The binder covered a surface of the Cupin 2 conserved barrel domain-containing protein from Pseudomonadota that comprised an exposed strand edge, the loops around it and parts of neighbouring strands. All structures and effects described here were computed by comparing predicted complexes, and none was measured.

Target sequence: MTTFKNIVLYTDVDGYAKFREADIALPGGSPKAMLSELIPSGGFQVRHSPPGVSSEFHCTTTAQWLVVLSGEMEIGLRDGSTRVFKAGDHFFSNDLVPEGKEFDSTVHGHSSRVLGDAPLTTLFVRTA

Starting minibinder, 88 residues: MVYVVDIATRSRRLYERLVRRALRALRRLRRSTASPALSHTALYLYESPSGEYAAIFEIAYRRAAEAVRELFSATDAEVEISESDTIQ

Folding the sequences together gives this model.
């Protein structure tokens, strides 16, 4: 069965943001144009970020898909590790402040940074 | 909807002071009990090769955004507040 490998940024049970992989099946369509189930969305935005932009650690307010259209984006985790996403790469972010908790600046969230001298253009698609 | 507070300067020295103040403000906003939405406050830093610097807040609550704007209004930085449908 053909699958799409989904990169997921999520909040683990210990409160720390982490990456994992999950498969999305492509059961629909035809052998030459296979499709996932239709995934509803709440809208999308394109963001342009010039070189030199970075964020402090934060959580997303809404679970969302992120696709890098051009440039390079670095996501940083609390353990000091990073992951780089380039044009054509994606991830799904479900790194939210845990229900019933306040943002903990020592545990929660992830950071981001525009790498290199090229602008970063990203597509954000909110869940329904 | 977020309120964007953009605090900009071309002075590296002022920027370094602004960043320290911005980090303190971020911690205070996130610890505030005035609204749960304040825990989602984000801060972006901008350092261009051409010597443009900024600290940029995204704040869900208008009164908090105005308080941040006022915190920096006595400095030589250019301070602007606007509304945005920004995704964090």
């Amino acid at each position: 069965m053909t699958t799409f490998k989904n990169i997921v940024l999520y909040t683990d049970v210990d409160g720390y943001a982490k990456f994992r992989e999950a498969d999305i099946a492509l059961p629909g369509g035809s052998p030459k144009a296979m499709l996932s189930e239709l995934i509803p969305s709440g809208g999308f935005q394109v963001r342009h970020s010039p070189p030199g932009v970075s964020s402090e650690f934060h959580c997303t307010t809404t679970a969302q898909w992120l696709v890098v259209l051009s440039g390079e984006m670095e996501i940083g985790l609390r353990d000091g590790s990073t992951r780089v996403f380039k044009a054509g790469d994606h991830f799904f972010s479900n790194d939210l402040v845990p229900e019933g908790k306040e943002f903990d600046s020592t545990v929660h969230g992830h950071s981001s940074r525009v790498l290199g001298d090229a602008p970063l253009t990203t597509l954000f698609v909110r869940t329904a | 909807m977020v309120y964007v507070v953009d605090i900009a300067t071309r002075s590296r020295r002022l920027y370094e002071r602004l960043v320290r103040r911005a980090l303190r403000a971020l911690r205070r906003l996130r610890r505030s009990t005035a609204s749960p939405a304040l825990s989602h406050t984000a801060l972006y830093l901008y350092e261009s090769p051409s010597g443009e610097y900024a600290a940029i807040f995204e704040i869900a609550y208008r009164r908090a955004a105005e308080a941040v704007r006022e915190l920096f209004s006595a400095t030589d930085a250019e301070v602007e507040i606007s509304e945005s449908d920004t995704i964090q």

Binder strand 2 paired with the target through backbone hydrogen bonds to G52, S54 and E56. Helices 1 and 2 lay against target E56 and nearby loops, and the binder's tail reached target Q45 and Q64. Each trial made one mutation in the parent, the best design up to that point.

Trial 1 made L23R in helix 1, where leucine rested against target E56. Computed binding rose sharply, and this variant became the parent. Arginine kept the contact and added a salt bridge to E56, which probably outweighed the loss of a hydrogen bond between the binder's I87 backbone and target R47.

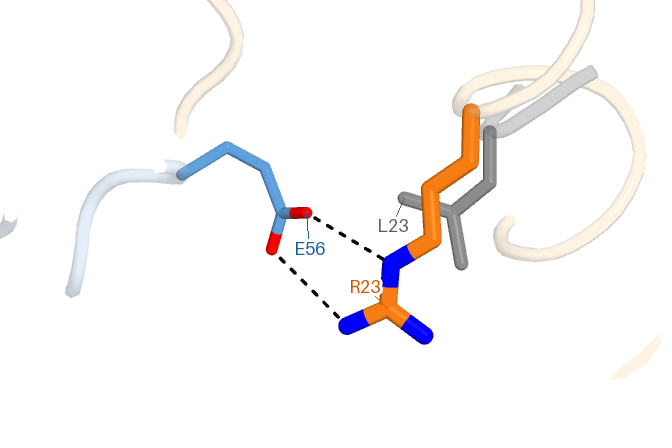
L23R beside target E56, with the old side chain gray, the new one orange and target residues blue. These views use one predicted model apiece and draw its polar contacts as dashes; the text follows the consensus of the predictions, so the two can differ.

Trial 2 introduced R30I in the same helix, replacing an arginine that hydrogen-bonded to the backbone of target F57 and lay against F103. The mutation was predicted to weaken binding greatly. Isoleucine still touched F103, but its side chain cannot donate a hydrogen bond, the likely cause of the drop.

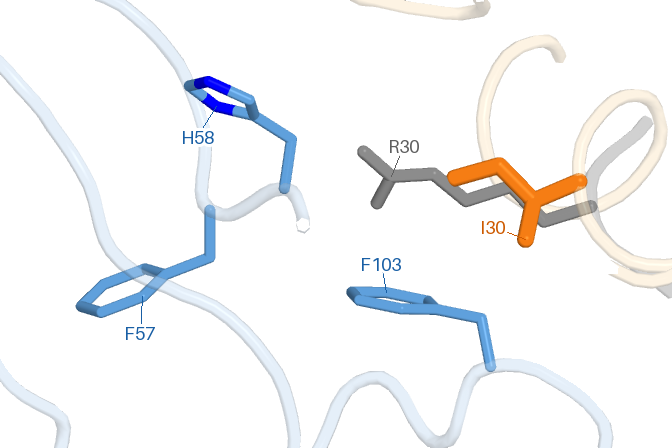
R30I with target F57, H58 and F103.

In trial 3, Y44F removed the hydroxyl from a strand 2 tyrosine that hydrogen-bonded to target R47 and touched S55. Computed binding was essentially unchanged, and the parent was kept. Phenylalanine retained only the S55 contact, suggesting that the hydrogen bond contributed little.

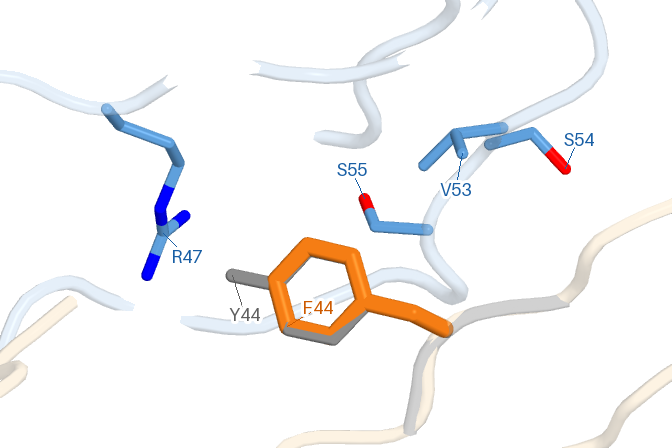
Y44F with target R47, V53, S54 and S55.

Trial 4 tested E47M in strand 2, where glutamate paired with target G52 through the backbone. Computed binding went down. Methionine preserved that pairing, so the contacts did not explain the decline.

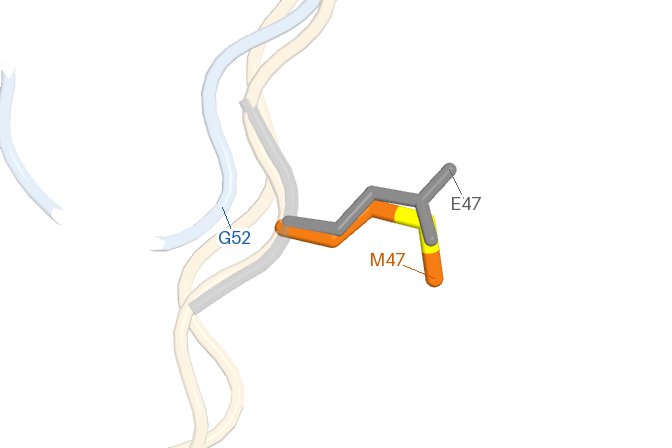
E47M beside target G52.

Trial 5 made I87V in the tail, where isoleucine touched target Q45 and R126 and formed a backbone hydrogen bond with Q45. Predicted binding stayed about level, and the mutation was not retained. Valine kept both Q45 interactions and met target F124 in place of R126, apparently an even exchange.

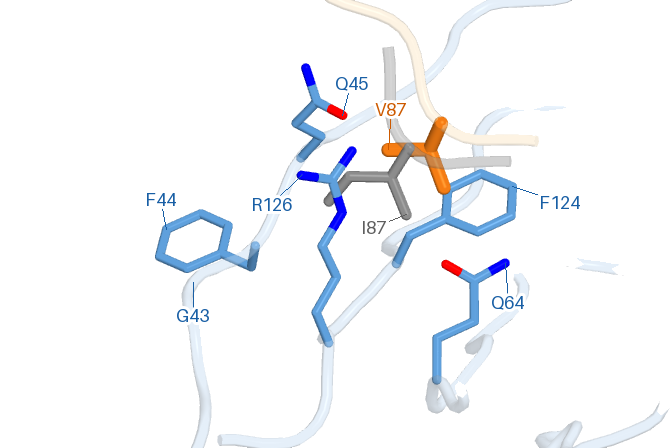
I87V with target Q45, Q64, F124 and R126.

In trial 6, E47D shortened the acidic side chain of the residue paired with target G52. Computed binding fell steeply, and the binder could not be placed reliably. Negative charge alone was evidently insufficient, and aspartate's low preference for strands may have disturbed the pairing.

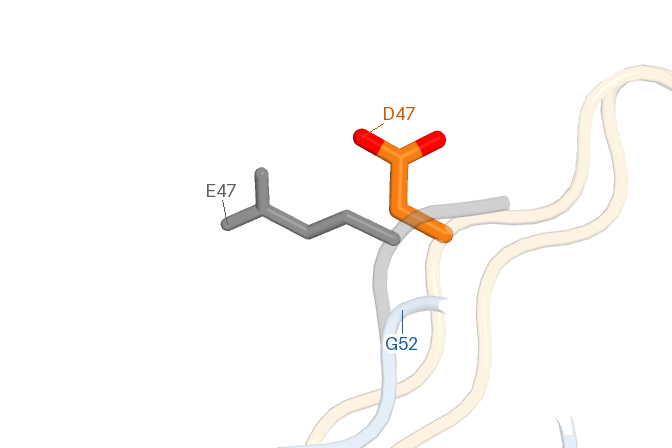
E47D beside target G52.

Trial 7, R30E, reversed the charge of the residue that bonded to the target's F57 backbone and touched F103. This was predicted to weaken binding. Glutamate kept the F103 contact, and binder A42 and Y46 gained contacts with target H58 and G52, respectively. As with isoleucine, the missing hydrogen bond was the probable cost, since neither replacement offers a side-chain donor to a backbone carbonyl.

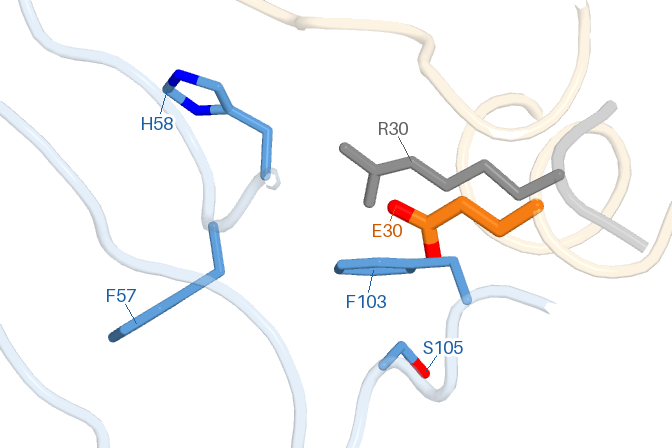
R30E with target F57, H58, F103 and S105.

Trial 8 used D85E to lengthen a tail residue that formed a backbone hydrogen bond with target Q45. Computed binding hardly moved, so the parent stood. The bond persisted, consistent with its needing no particular side chain, and binder I87 gained a contact with target F124.

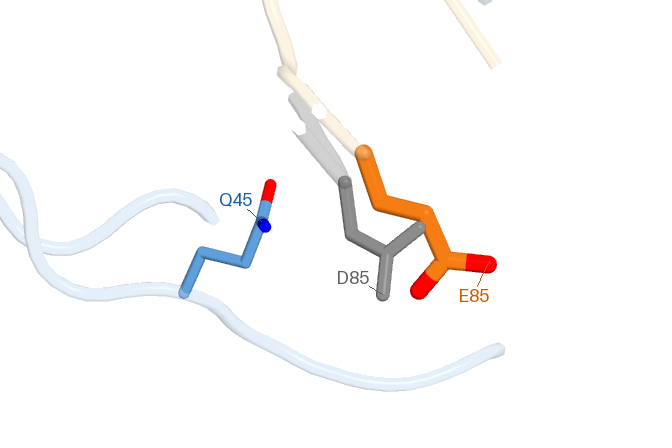
D85E beside target Q45.

Trial 9 placed R27W in helix 1, where arginine only grazed target S105. No appreciable change in binding was predicted, and arginine stayed. Tryptophan made the same marginal contact, suggesting that the position was too peripheral for a large ring to help.

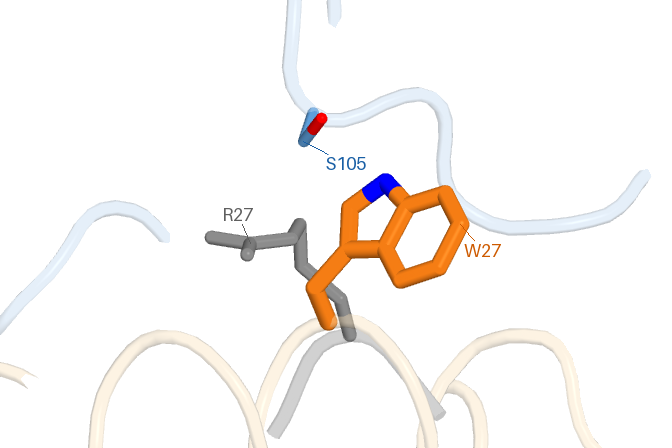
R27W near target S105.

In trial 10, L45H replaced the leucine in the middle of strand 2, whose backbone paired with target S54. Computed binding dropped markedly, and no dependable model of the complex emerged. Although the original contact ran through the backbone, the hydrophobic side chain may have helped hold the strand in position.

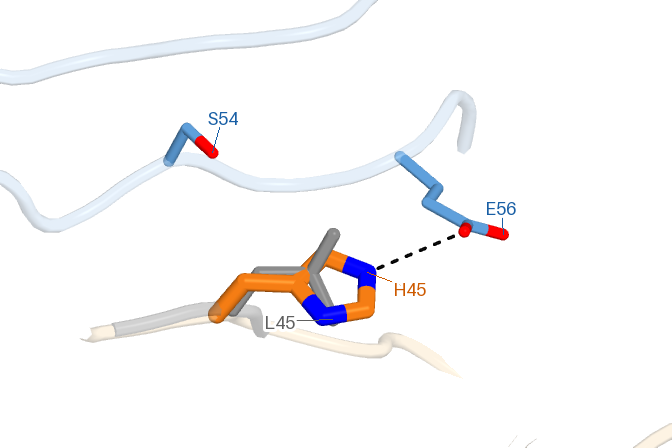
L45H with target S54 and E56.

Trial 11 made L43K on the same strand, where leucine both paired with the backbone of target E56 and rested against that residue. The mutation was predicted to weaken binding severely, leaving the binder's placement uncertain. Despite the nearby acid, a positive charge apparently could not replace leucine's hydrophobic packing.

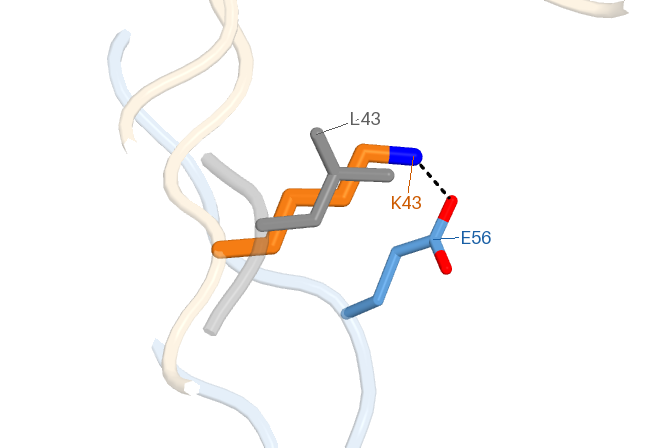
L43K beside target E56.

Trial 12, E47N, put a short neutral amide at the position paired with target G52. Computed binding went down substantially, although the backbone hydrogen bond survived. Asparagine, like aspartate, is short and a poor strand former, which might explain why both fared worse than methionine.

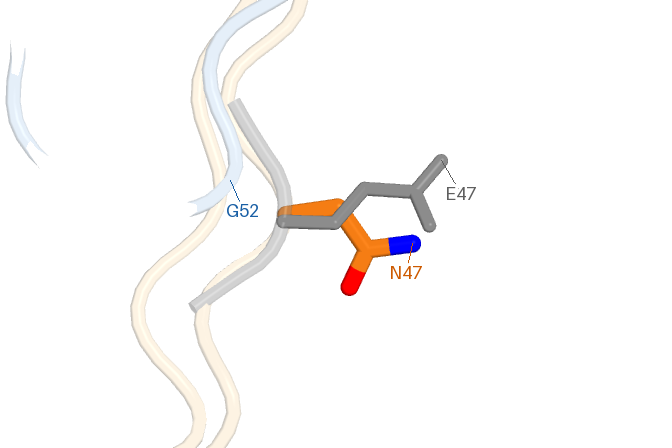
E47N beside target G52.

Trial 13 introduced L45N at the leucine paired with target S54. A large weakening of binding was predicted, with no reliable arrangement of the two chains. Together with the histidine result, this suggested that polar side chains supported this part of the strand poorly.

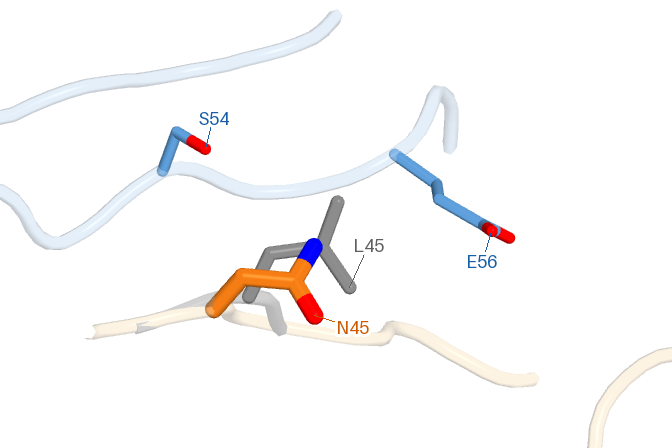
L45N with target S54 and E56.

In trial 14, I81L altered a strand 4 residue that had no consistent contact with the target. Computed binding remained much the same, and the parent was retained. Leucine also made no lasting contact, as expected of a conservative exchange outside the interface.

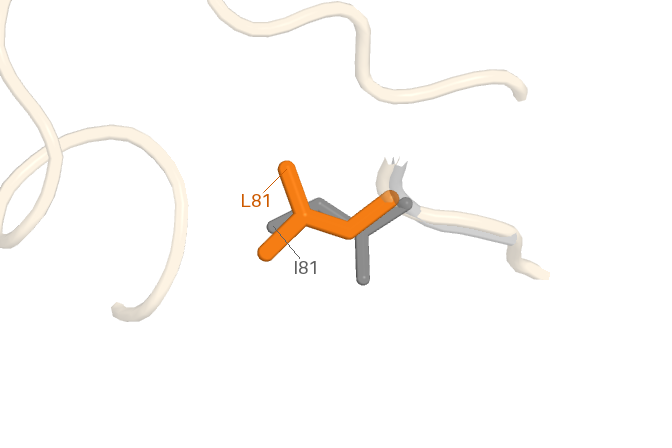
I81L, with no target residue close enough to be drawn.

Trial 15 made S39I in helix 2, where serine lightly brushed target F103. Computed binding declined. Isoleucine made only a glancing contact with target T61, while binder Q88 gained a hydrogen bond to target R47. The branched side chain may have suited the helix poorly, but the contacts gave no clear cause.

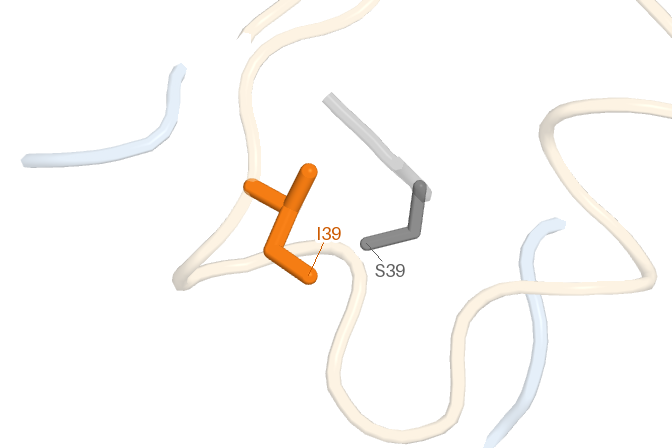
S39I, with the old binder laid onto the new pose and no target residue close enough to be drawn.

Trial 16 tested E47H, placing a ring on the residue paired with target G52. This was predicted to weaken binding greatly, and the binder had no well-defined position. Glutamate had thus outperformed four replacements. Methionine cost the least, perhaps because it shares glutamate's long, flexible shape.

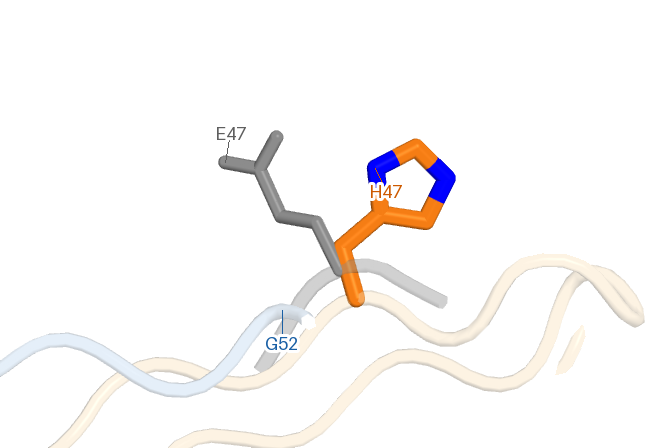
E47H beside target G52.

In trial 17, S39K replaced the helix 2 serine that just reached target F103. Computed binding went up, and the mutation joined L23R in the parent. Lysine lay against target V97, so its long, flexible chain probably reached loop surface that serine and isoleucine could not.

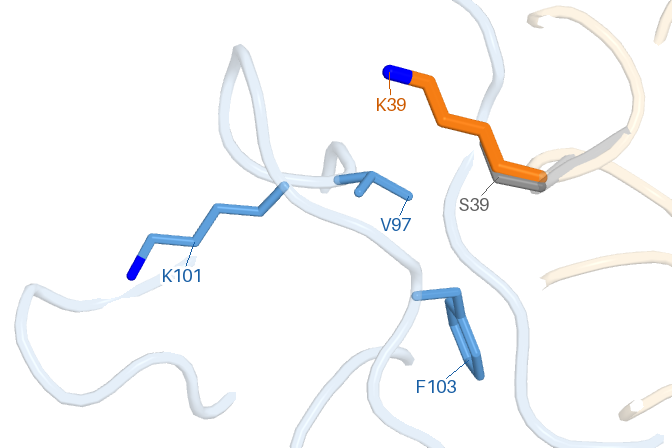
S39K with target V97, K101 and F103.

Trial 18 made H40Y at the adjacent helix position, where histidine touched target T61. The mutation was predicted to strengthen binding and was carried forward. Tyrosine packed against target C59, T60, T61 and V97 and hydrogen-bonded to the V97 backbone. Binder K39 also gained a hydrogen bond to the backbone of target K101, and binder A42 met target H58. The larger ring and its hydroxyl probably helped by bridging two target loops.

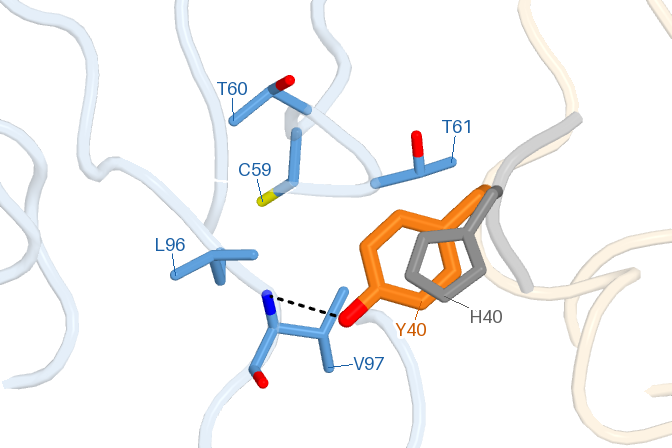
H40Y with target C59, T60, T61, L96 and V97.

Trial 19, Y40N, exchanged the tyrosine spanning target C59 to T61 and V97 for a small amide. Computed binding went down. Asparagine touched only T61, and binder A42 lost its contact with target H58, supporting the inference that reaching both loops mattered.

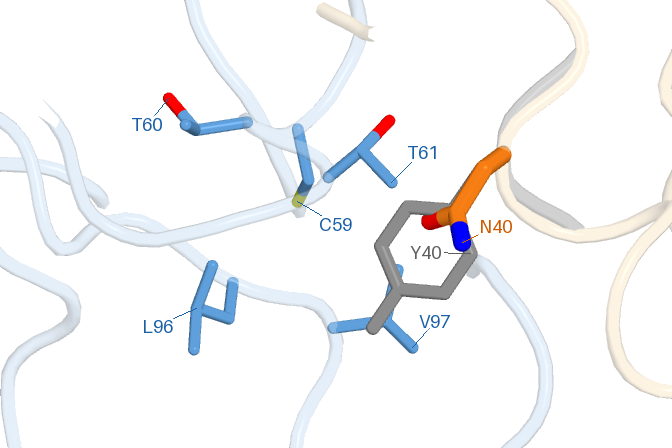
Y40N with target C59, T60, T61, L96 and V97.

The best design in the series came from trial 18 and carried L23R, S39K and H40Y. Its interface was modelled with confidence, and its computed binding was far stronger than that of the starting design.

Final sequence: MVYVVDIATRSRRLYERLVRRARRALRRLRRSTASPALKYTALYLYESPSGEYAAIFEIAYRRAAEAVRELFSATDAEVEISESDTIQ

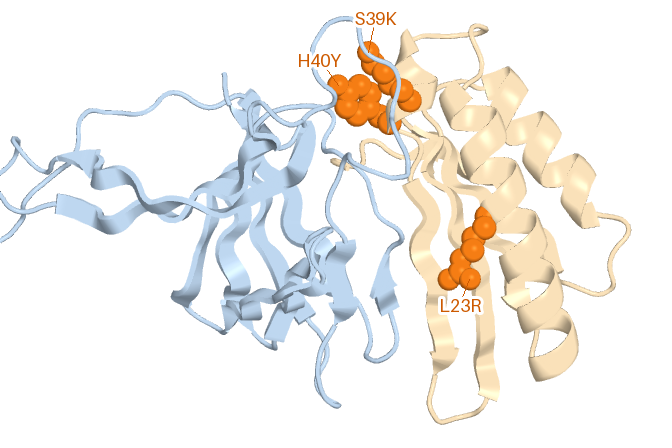
The whole final complex, with the target pale blue, the binder pale orange and the side chains changed by L23R, S39K and H40Y as orange spheres.

Overall, the predictions favored a binder strand paired with target G52, S54 and E56, carrying leucines at binder positions 43 and 45 and glutamate at 47. Around that strand, they favored arginine at binder position 23 to pair with target E56, arginine at 30 to donate a hydrogen bond to the target's F57 backbone, lysine at 39 to reach target V97 and K101, and tyrosine at 40 to span the target loops bearing T61 and V97. The mutations tried at binder positions 27, 44, 81, 85 and 87 made little predicted difference. The predictions argued against polar or charged replacements for the two strand leucines, any tested substitute for the glutamate at 47, loss of the donor at 30, isoleucine at 39 and a small amide at 40.